Target, the RNA-binding protein KhpA from Verrucomicrobiae: MQEFLEYVVVQLIKHPEGASVLHDQNGEKHLYRIRLHPDDAGRVIGRNGKTIGAIRSLAIASAQFHNIRVDVELEETEAS

Starting antibody Fv, with residues numbered sequentially along each chain: VH: QVQLQESGPGLVKPSETLSLTCSVSGASLSGYSWIWIRQPAGKGLEWIGRFYDGRSPKYNPSLRSRVTMSVDTSKNQFSLKLTSVTAADTAVYYCARGRREIIGIPAFAYWGQGTLVTVSS VL: DIQMTQSPATLSASVGDRVSITCRASQSIYNYLAWYQQKPGKAPKLLIYKANKLESGVPSRFSGSGSGSEFTLTISSLQPDDFAIYYCQQHLDYPLTFGQGTKVEIK

The two are predicted to dock like this:
């Protein structure tokens, strides 16, 4: 899942060195946080959140195939 | 075949500026992380800083007030300056290149052979 | 800053032994842990990145394991070429930090 999300995210961003996919597991529950360079957040969110929504849907569909419960979220970016 | 080579003065006087250059062959500077690391004799490794094209350099907070990295793309070189040096800055200095990664901060896949810099009066 | 602590500081072993080196991070670094080998007078060599991924050209007797804050480098059958100092390094967040090193020496 981490590598899948990395592959998807890299297609959307201009600053791959500033990005990462962070994986937390609590039992059968998996959380993937997407860390981004501030200049890339809009590209991953998309208009009205449609792009991040599509990424989340793909991750959930893949997880159901493997009987795994997942969630995907953007890591909160700091203010200046 | 990627190769990195450090160059610069081996002896620097206290309070002066240490200047080093890393010459790169076999790869362009763009699209990779470029790193300086140092190692005092018989001691561990200390990350100094990282350059990535199009981004502000990142420096070790312990050195940030004294360190500057720069790049010369026409010569395919990147450089380190460390000001106001003391005997504590005596070390072998390495340049390195990060692994090519899909995303994230890479581990250091390619290293120069290192150059000893001694700070002595 | 993320502090990296290695154990043991020195490990004495014989050719053919299975050896393990432990690295602990002061906070979770997920799987963003690298291992390096350094021989006297030489630059470090990358062995493992992202905790368990073997760098190209590294012998398969080297393996990495762990996640979160505890990691292990294992050499399944120690060879004469493997007597060296080993460093772990977190590559999650700046400043990038190394463990203090583990010397593997001949018994």
């Amino acid at each position: 899942m981490q590598e899948f999300l990395e592959y998807v995210v890299v297609q959307l961003i201009k600053h791959p060195e500033g990005a990462s996919v962070l994986h937390d597991q609590n039992g059968e529950k998996h959380l993937y946080r997407i860390r981004l360079h501030p200049d890339d957040a809009g590209r991953v969110i998309g208009r009205n959140g449609k792009t991040i929504g599509a990424i989340r849907s793909l991750a959930i569909a893949s997880a159901q195939f493997h009987n795994i419960r997942v969630d995907v979220e953007l890591e909160e970016t700091e203010a200046s | 075949q990627v190769q990195l080579q450090e160059s610069g003065p081996g002896l620097v006087k206290p309070s002066e500026t240490l200047s080093l250059t890393c010459s790169v062959s076999g790869a362009s500077l763009s699209g990779y992380s470029w790193i300086w690391i140092r190692q005092p004799a018989g001691k561990g490794l200390e990350w100094i800083g990282r350059f990535y094209d199009g981004r502000s350099p990142k420096y070790n907070p312990s050195l940030r007030s004294r360190v500057t990295m720069s790049v010369d793309t026409s010569k395919n070189q990147f450089s380190l300056k460390l000001t106001s040096v003391t005997a504590a800055d005596t070390a072998v200095y390495y340049c390195a290149r990060g692994r090519r990664e899909i995303i994230g901060i890479p581990a250091f896949a390619y290293w120069g052979q290192g150059t000893l810099v001694t700070v002595s009066s | 800053d993320i502090q990296m602590t290695q154990s043991p500081a020195t490990l004495s072993a014989s050719v053919g032994d299975r050896v393990s080196i432990t690295c602990r991070a002061s906070q979770s670094i997920y799987n963003y842990l690298a291992w390096y080998q350094q021989k006297p007078g030489k630059a470090p060599k990358l062995l493992i990145y992202k905790a368990n991924k073997l760098e190209s050209g590294v012998p398969s007797r080297f393996s990495g394991s762990g996640s979160g804050s505890e990691f292990t480098l294992t050499i399944s059958s120690l060879q004469p070429d493997d007597f060296a100092i080993y460093y772990c390094q977190q590559h999650l967040d700046y400043p990038l930090t190394f463990g203090q090193g583990t010397k593997v020496e001949i018994k």

The site spans the target's helical residues Q2, E3, E6, Y7, V9, V10, P16 and E17, loop residues I13, H15, A19 and H37, and strand residues S20 to D24, R33 and R35. Every structure and binding effect described here is a computed prediction, with no measurement behind it. Each mutant is built on the incumbent, the best design so far, and judged against it.

Heavy I103→K, in CDR-H3, is computed to be strongly unfavorable. The isoleucine lies against target E6, V10, P16, A19 and S20, whereas with lysine the complex cannot be placed reliably. Despite the acid at its edge, this patch is largely nonpolar, and burying a charge there is probably costly.

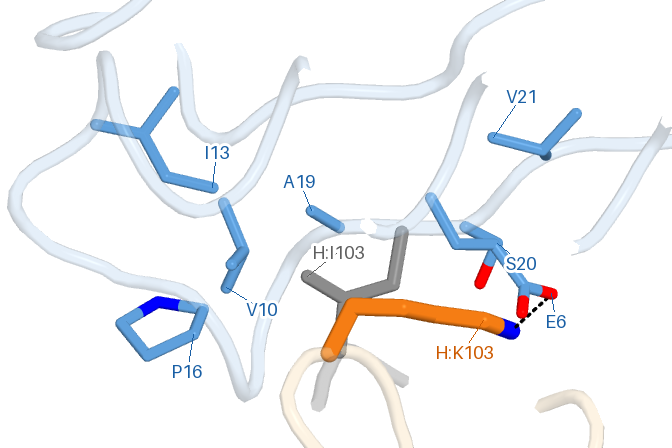
Heavy I103→K near target E6, V10, P16, A19 and S20, with the old side chain gray, the new one orange and target residues blue. Here and below, any dashes link polar atoms that lie close in one sampled model; the text follows the consensus of the predictions, so the two can differ.

With light N31→Q, in CDR-L1, predicted binding is essentially unchanged. The asparagine hydrogen-bonds to target Q2, while the longer glutamine only grazes Q2 and H23. Elsewhere, heavy R55 gains a salt bridge to target E17 and light Y32 settles against target S20. The lost bond may be minor or offset by these gains, and the starting design stays.

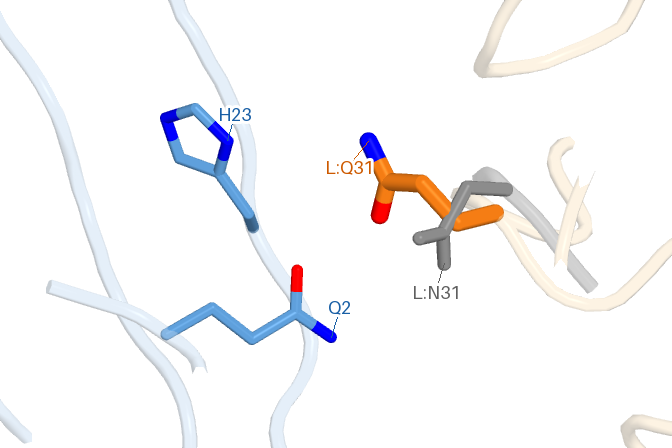
Light N31→Q beside target Q2 and H23.

Heavy I105→G, in CDR-H3, is expected to reduce affinity. The isoleucine only brushes target E17, yet the glycine mutant has no dependable modelled arrangement. So little direct contact suggests a structural role: the side chain may support the loop's shape, which a flexible glycine would loosen.

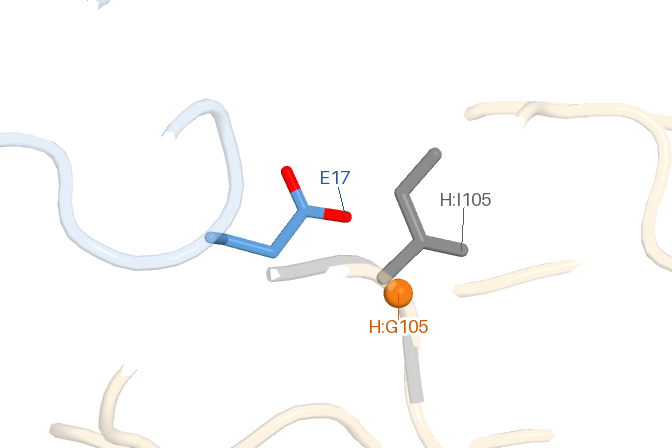
Heavy I105→G next to target E17.

Heavy I103→V scores above the starting design and becomes the incumbent. Valine keeps the contacts with target E6, V10, P16 and A19, giving up S20. Around target E17, heavy R55 gains packing and a salt bridge, while heavy R50 loses its salt bridge and light Y94 its hydrogen bond. Valine preserves the nonpolar character that lysine lacks, though these exchanges do not clearly explain its advantage over isoleucine.

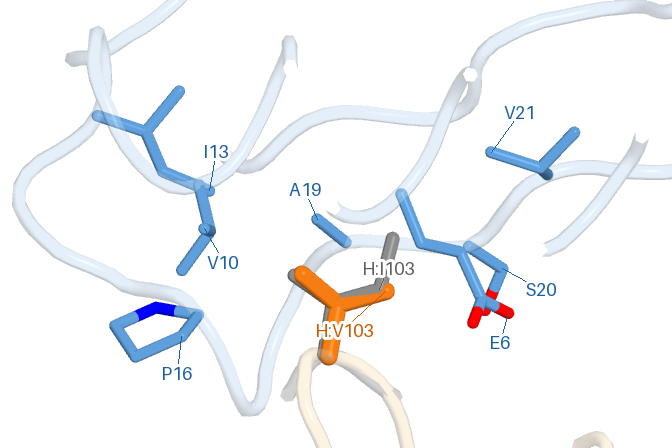
Heavy I103→V among target E6, V10, P16, A19 and S20.

Heavy I102→P, one position earlier in CDR-H3, is predicted to bind more tightly, and the swap is carried forward with V103. Both isoleucine and proline rest on target E6, Y7 and V10, so the gain comes with no new partner. Proline restricts the backbone and may hold the loop in a shape that suits the helix while still offering a nonpolar surface.

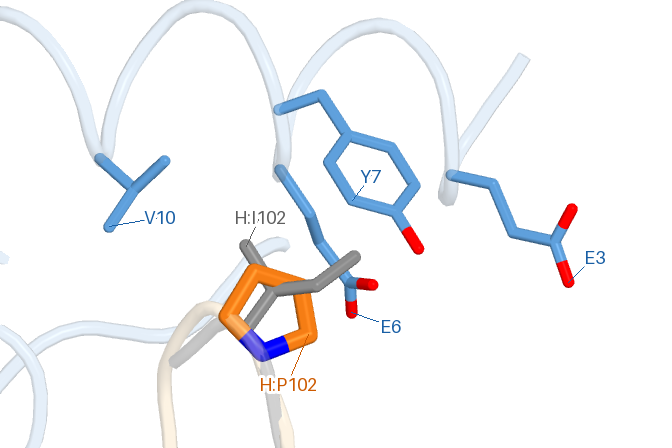
Heavy I102→P against target E3, E6, Y7 and V10.

Light L92→V, in CDR-L3, leaves predicted binding about where it was. Leucine makes only glancing contact with target L22 and R35. Valine forms a hydrogen bond to R35 through its backbone, and light Y32 picks up packing on target L22. These additions bring no clear benefit, so the incumbent keeps leucine.

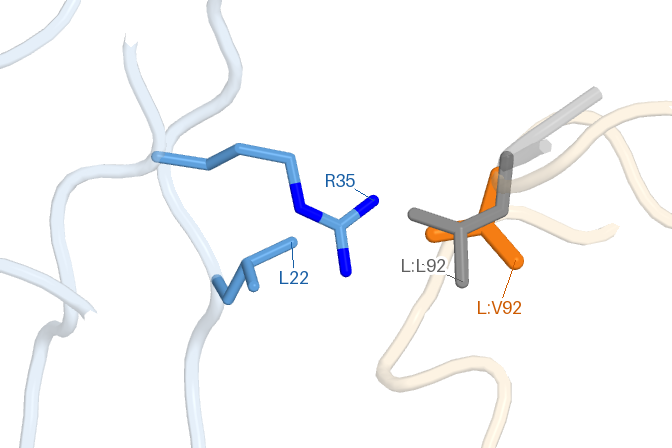
Light L92→V near target L22 and R35.

Light Y32→S, in CDR-L1, scores far below the incumbent. The tyrosine hydrogen-bonds to target Q2 and to the backbone of V21, linking helix and strand. Serine has no lasting contact with the target. It retains a hydroxyl, but apparently lacks the reach to bring it to these partners.

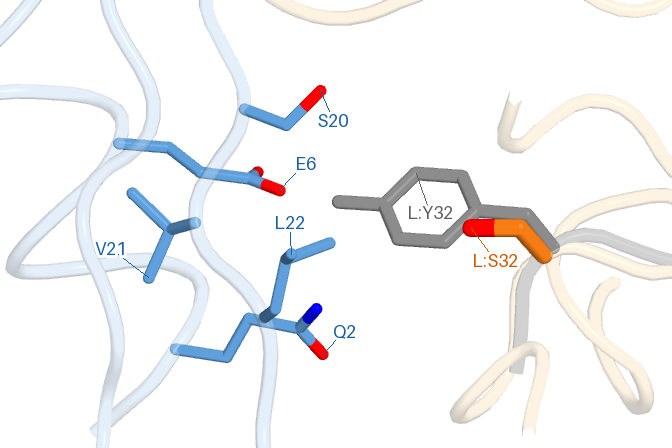
Light Y32→S with target Q2, E6, S20, V21 and L22.

For heavy I105→W, predicted binding is sharply reduced. Where isoleucine only skims target E17, tryptophan lies against it and hydrogen-bonds to its backbone. However, heavy Y52 loses its packing on E17, and heavy R55, now touching target P16, loses its hydrogen bonds to H15 and the K14 backbone. The large ring seems to displace CDR-H2. Taken with glycine, this suggests that the position needs a side chain of moderate size.

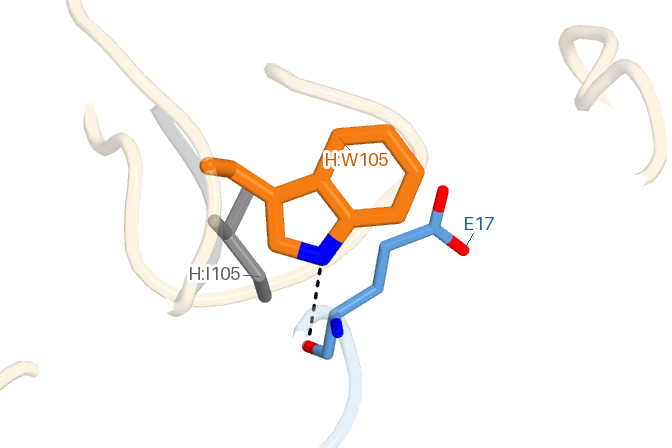
Heavy I105→W beside target E17.

Light Y32→Q is predicted to bind much more weakly. Glutamine leans on target L22 but reproduces neither of the tyrosine's bonds, to Q2 or to the V21 backbone. Light Y30 also loses contact with target D24, and light K53 its salt bridge to target E3, while heavy V103 gains contact with target S20. Since neither polar replacement serves, the rigid ring probably matters for positioning the hydroxyl.

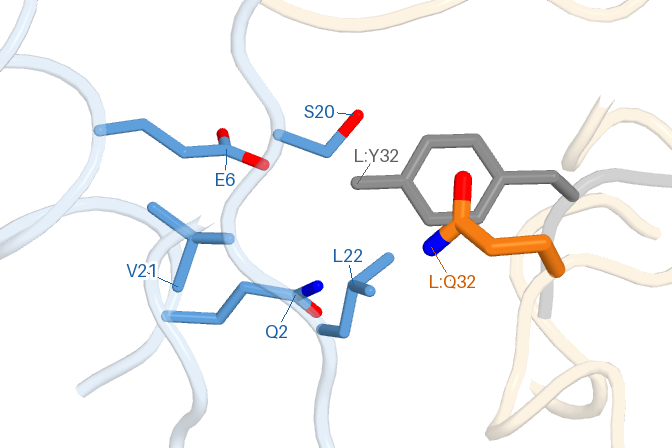
Light Y32→Q with target Q2, E6, S20, V21 and L22.

Heavy R55→E, in CDR-H2, is expected to enhance affinity and joins P102 and V103 in the incumbent. The arginine contacts target H15 and E17, with hydrogen bonds to H15 and the K14 backbone and a salt bridge to E17. Glutamate keeps only the packing and hydrogen bond with H15. Meanwhile, heavy R50 recovers its salt bridge to E17, and light Y94 both hydrogen-bonds to E17 and rests against it. A plausible reading is that the arginines compete for one carboxylate, and that removing R55 frees E17 for better partners.

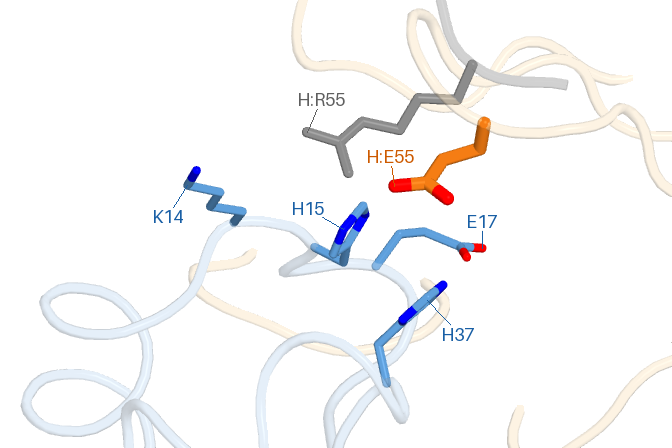
Heavy R55→E near target K14, H15, E17 and H37.

Light Y30→R, in CDR-L1, is computed to be highly unfavorable. The tyrosine covers target L22 and D24 and hydrogen-bonds to R33, whereas the arginine mutant yields no trustworthy model of the complex. Arginine could in principle pair with D24, but it removes the aromatic face from L22 and brings a positive charge near R33. Either could account for the loss.

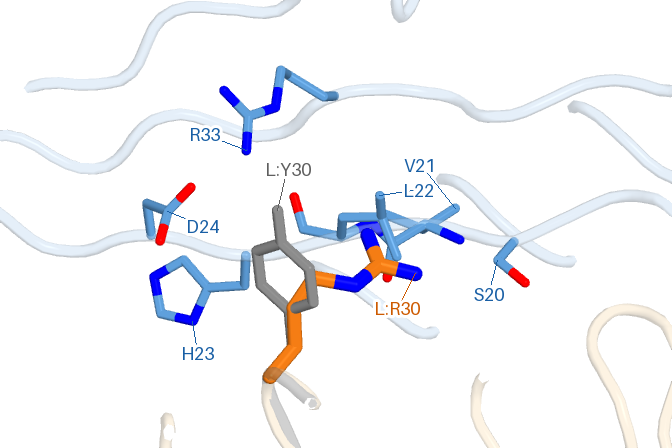
Light Y30→R, laid onto the earlier design's pose, with target L22, D24 and R33.

Light L92→D scores below the incumbent. In place of leucine's faint contact with target L22 and R35, aspartate makes a salt bridge and a backbone hydrogen bond to R35. But the neighboring light D93 loses its own salt bridge to that arginine. The new acid appears merely to take over an existing interaction, at the price of a nonpolar side chain.

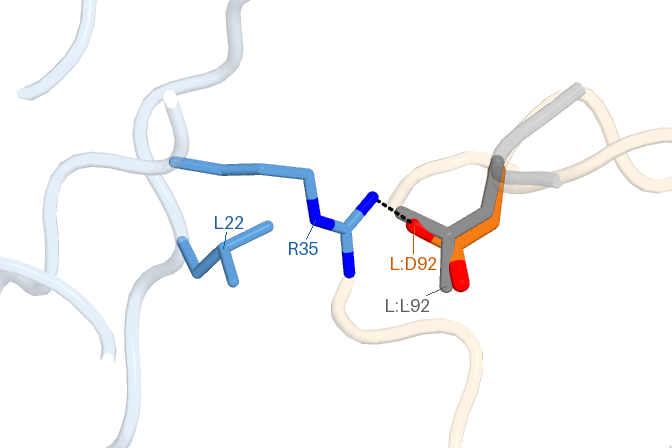
Light L92→D near target L22 and R35.

Heavy V103→L makes no appreciable difference to predicted binding, and valine stays. Leucine keeps target E6, P16 and A19, trades V10 for V9, and reaches S20. The patch seems to accommodate aliphatic side chains of different lengths, so smaller size alone cannot explain valine's earlier gain.

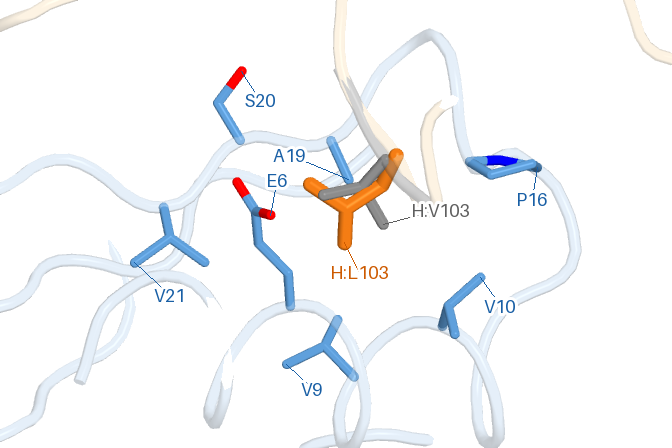
Heavy V103→L among target E6, V9, V10, P16, A19 and S20.

With heavy R50→N, in CDR-H2, predicted binding is reduced. The arginine forms a salt bridge with target E17, while the short, neutral asparagine makes no persistent target contact. Light Y94 also loses its packing on E17, although heavy Y52 gains some on target P16. With position 55 now a glutamate, E17 is probably left without a positive partner.

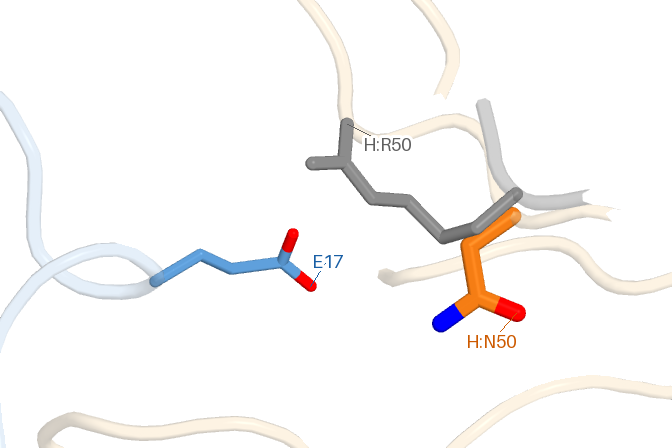
Heavy R50→N and target E17.

Light L92→Q is computed to be unfavorable. Like leucine, glutamine just grazes target L22 and R35, but the salt bridge between light D93 and R35 disappears. Both polar swaps here lose that bridge and valine does not, which suggests that a nonpolar residue at 92 helps keep D93 in position.

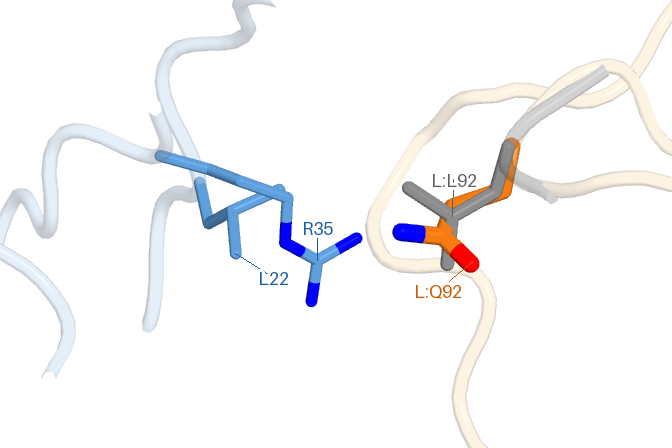
Light L92→Q near target L22 and R35.

Heavy S33→Y, in CDR-H1, is expected to reduce affinity greatly. Serine has only marginal contact with target E17, and tyrosine presses against it. E17 loses its salt bridge with heavy R50 and its hydrogen bond with light Y94, and ends up near the like charge of heavy E55, which no longer packs on target H15. As with tryptophan at heavy 105, added bulk seems to push apart a useful polar network.

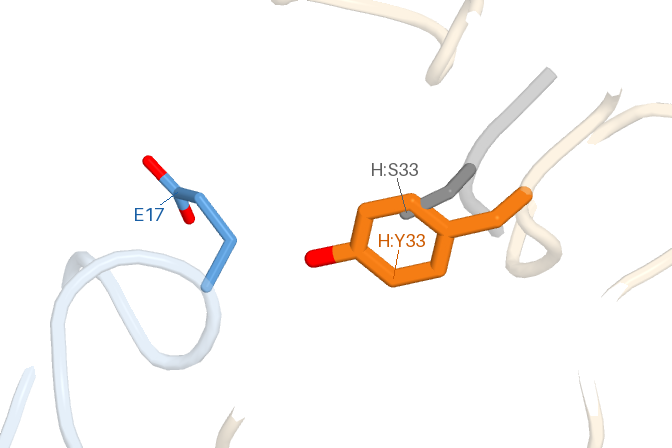
Heavy S33→Y beside target E17.

The best design carries heavy R55→E, I102→P and I103→V, with the light chain unchanged. It is predicted to bind far more tightly than the start, and its interface is modelled with confidence.

Final sequence: VH: QVQLQESGPGLVKPSETLSLTCSVSGASLSGYSWIWIRQPAGKGLEWIGRFYDGESPKYNPSLRSRVTMSVDTSKNQFSLKLTSVTAADTAVYYCARGRREPVGIPAFAYWGQGTLVTVSS VL: DIQMTQSPATLSASVGDRVSITCRASQSIYNYLAWYQQKPGKAPKLLIYKANKLESGVPSRFSGSGSGSEFTLTISSLQPDDFAIYYCQQHLDYPLTFGQGTKVEIK

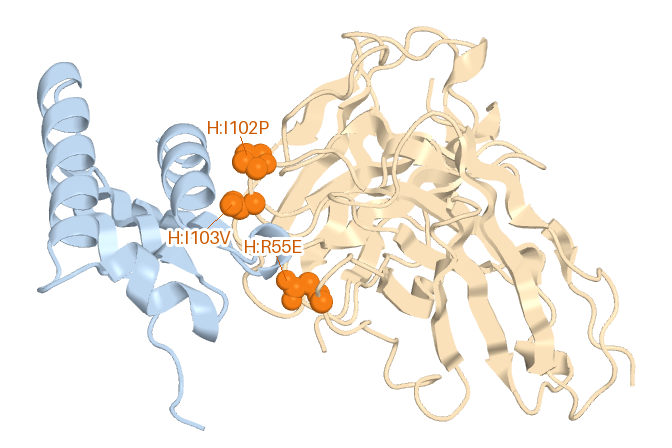
The final complex, with the target pale blue, the binder pale orange and the side chains that differ from the start as orange spheres.

On this target, the predictions favor a nonpolar CDR-H3 tip. Proline at heavy 102 sits on target E6, Y7 and V10, and valine or leucine at heavy 103 fills the patch by P16 and A19, where lysine should be avoided. Heavy G104 hydrogen-bonds backbone to backbone with those same two residues, though it is never varied.

Around target E17, they favor arginine at heavy 50, supported by heavy Y52 and light Y94, with glutamate at heavy 55 facing target H15. Large rings at heavy 33 or 105 are disfavored, as is glycine at 105.

Along the target's strands, they favor tyrosines at light 30, over L22, D24 and R33, and at light 32, bridging Q2 and the V21 backbone. Light 92 does best with leucine or valine, leaving light D93 to pair with target R35, and light 31 accepts either amide. Light K50 and K53 pair with target E6 and E3 but go untested. Throughout, a new contact is a poor bargain in these predictions when it displaces a neighbor's salt bridge or hydrogen bond to no greater effect.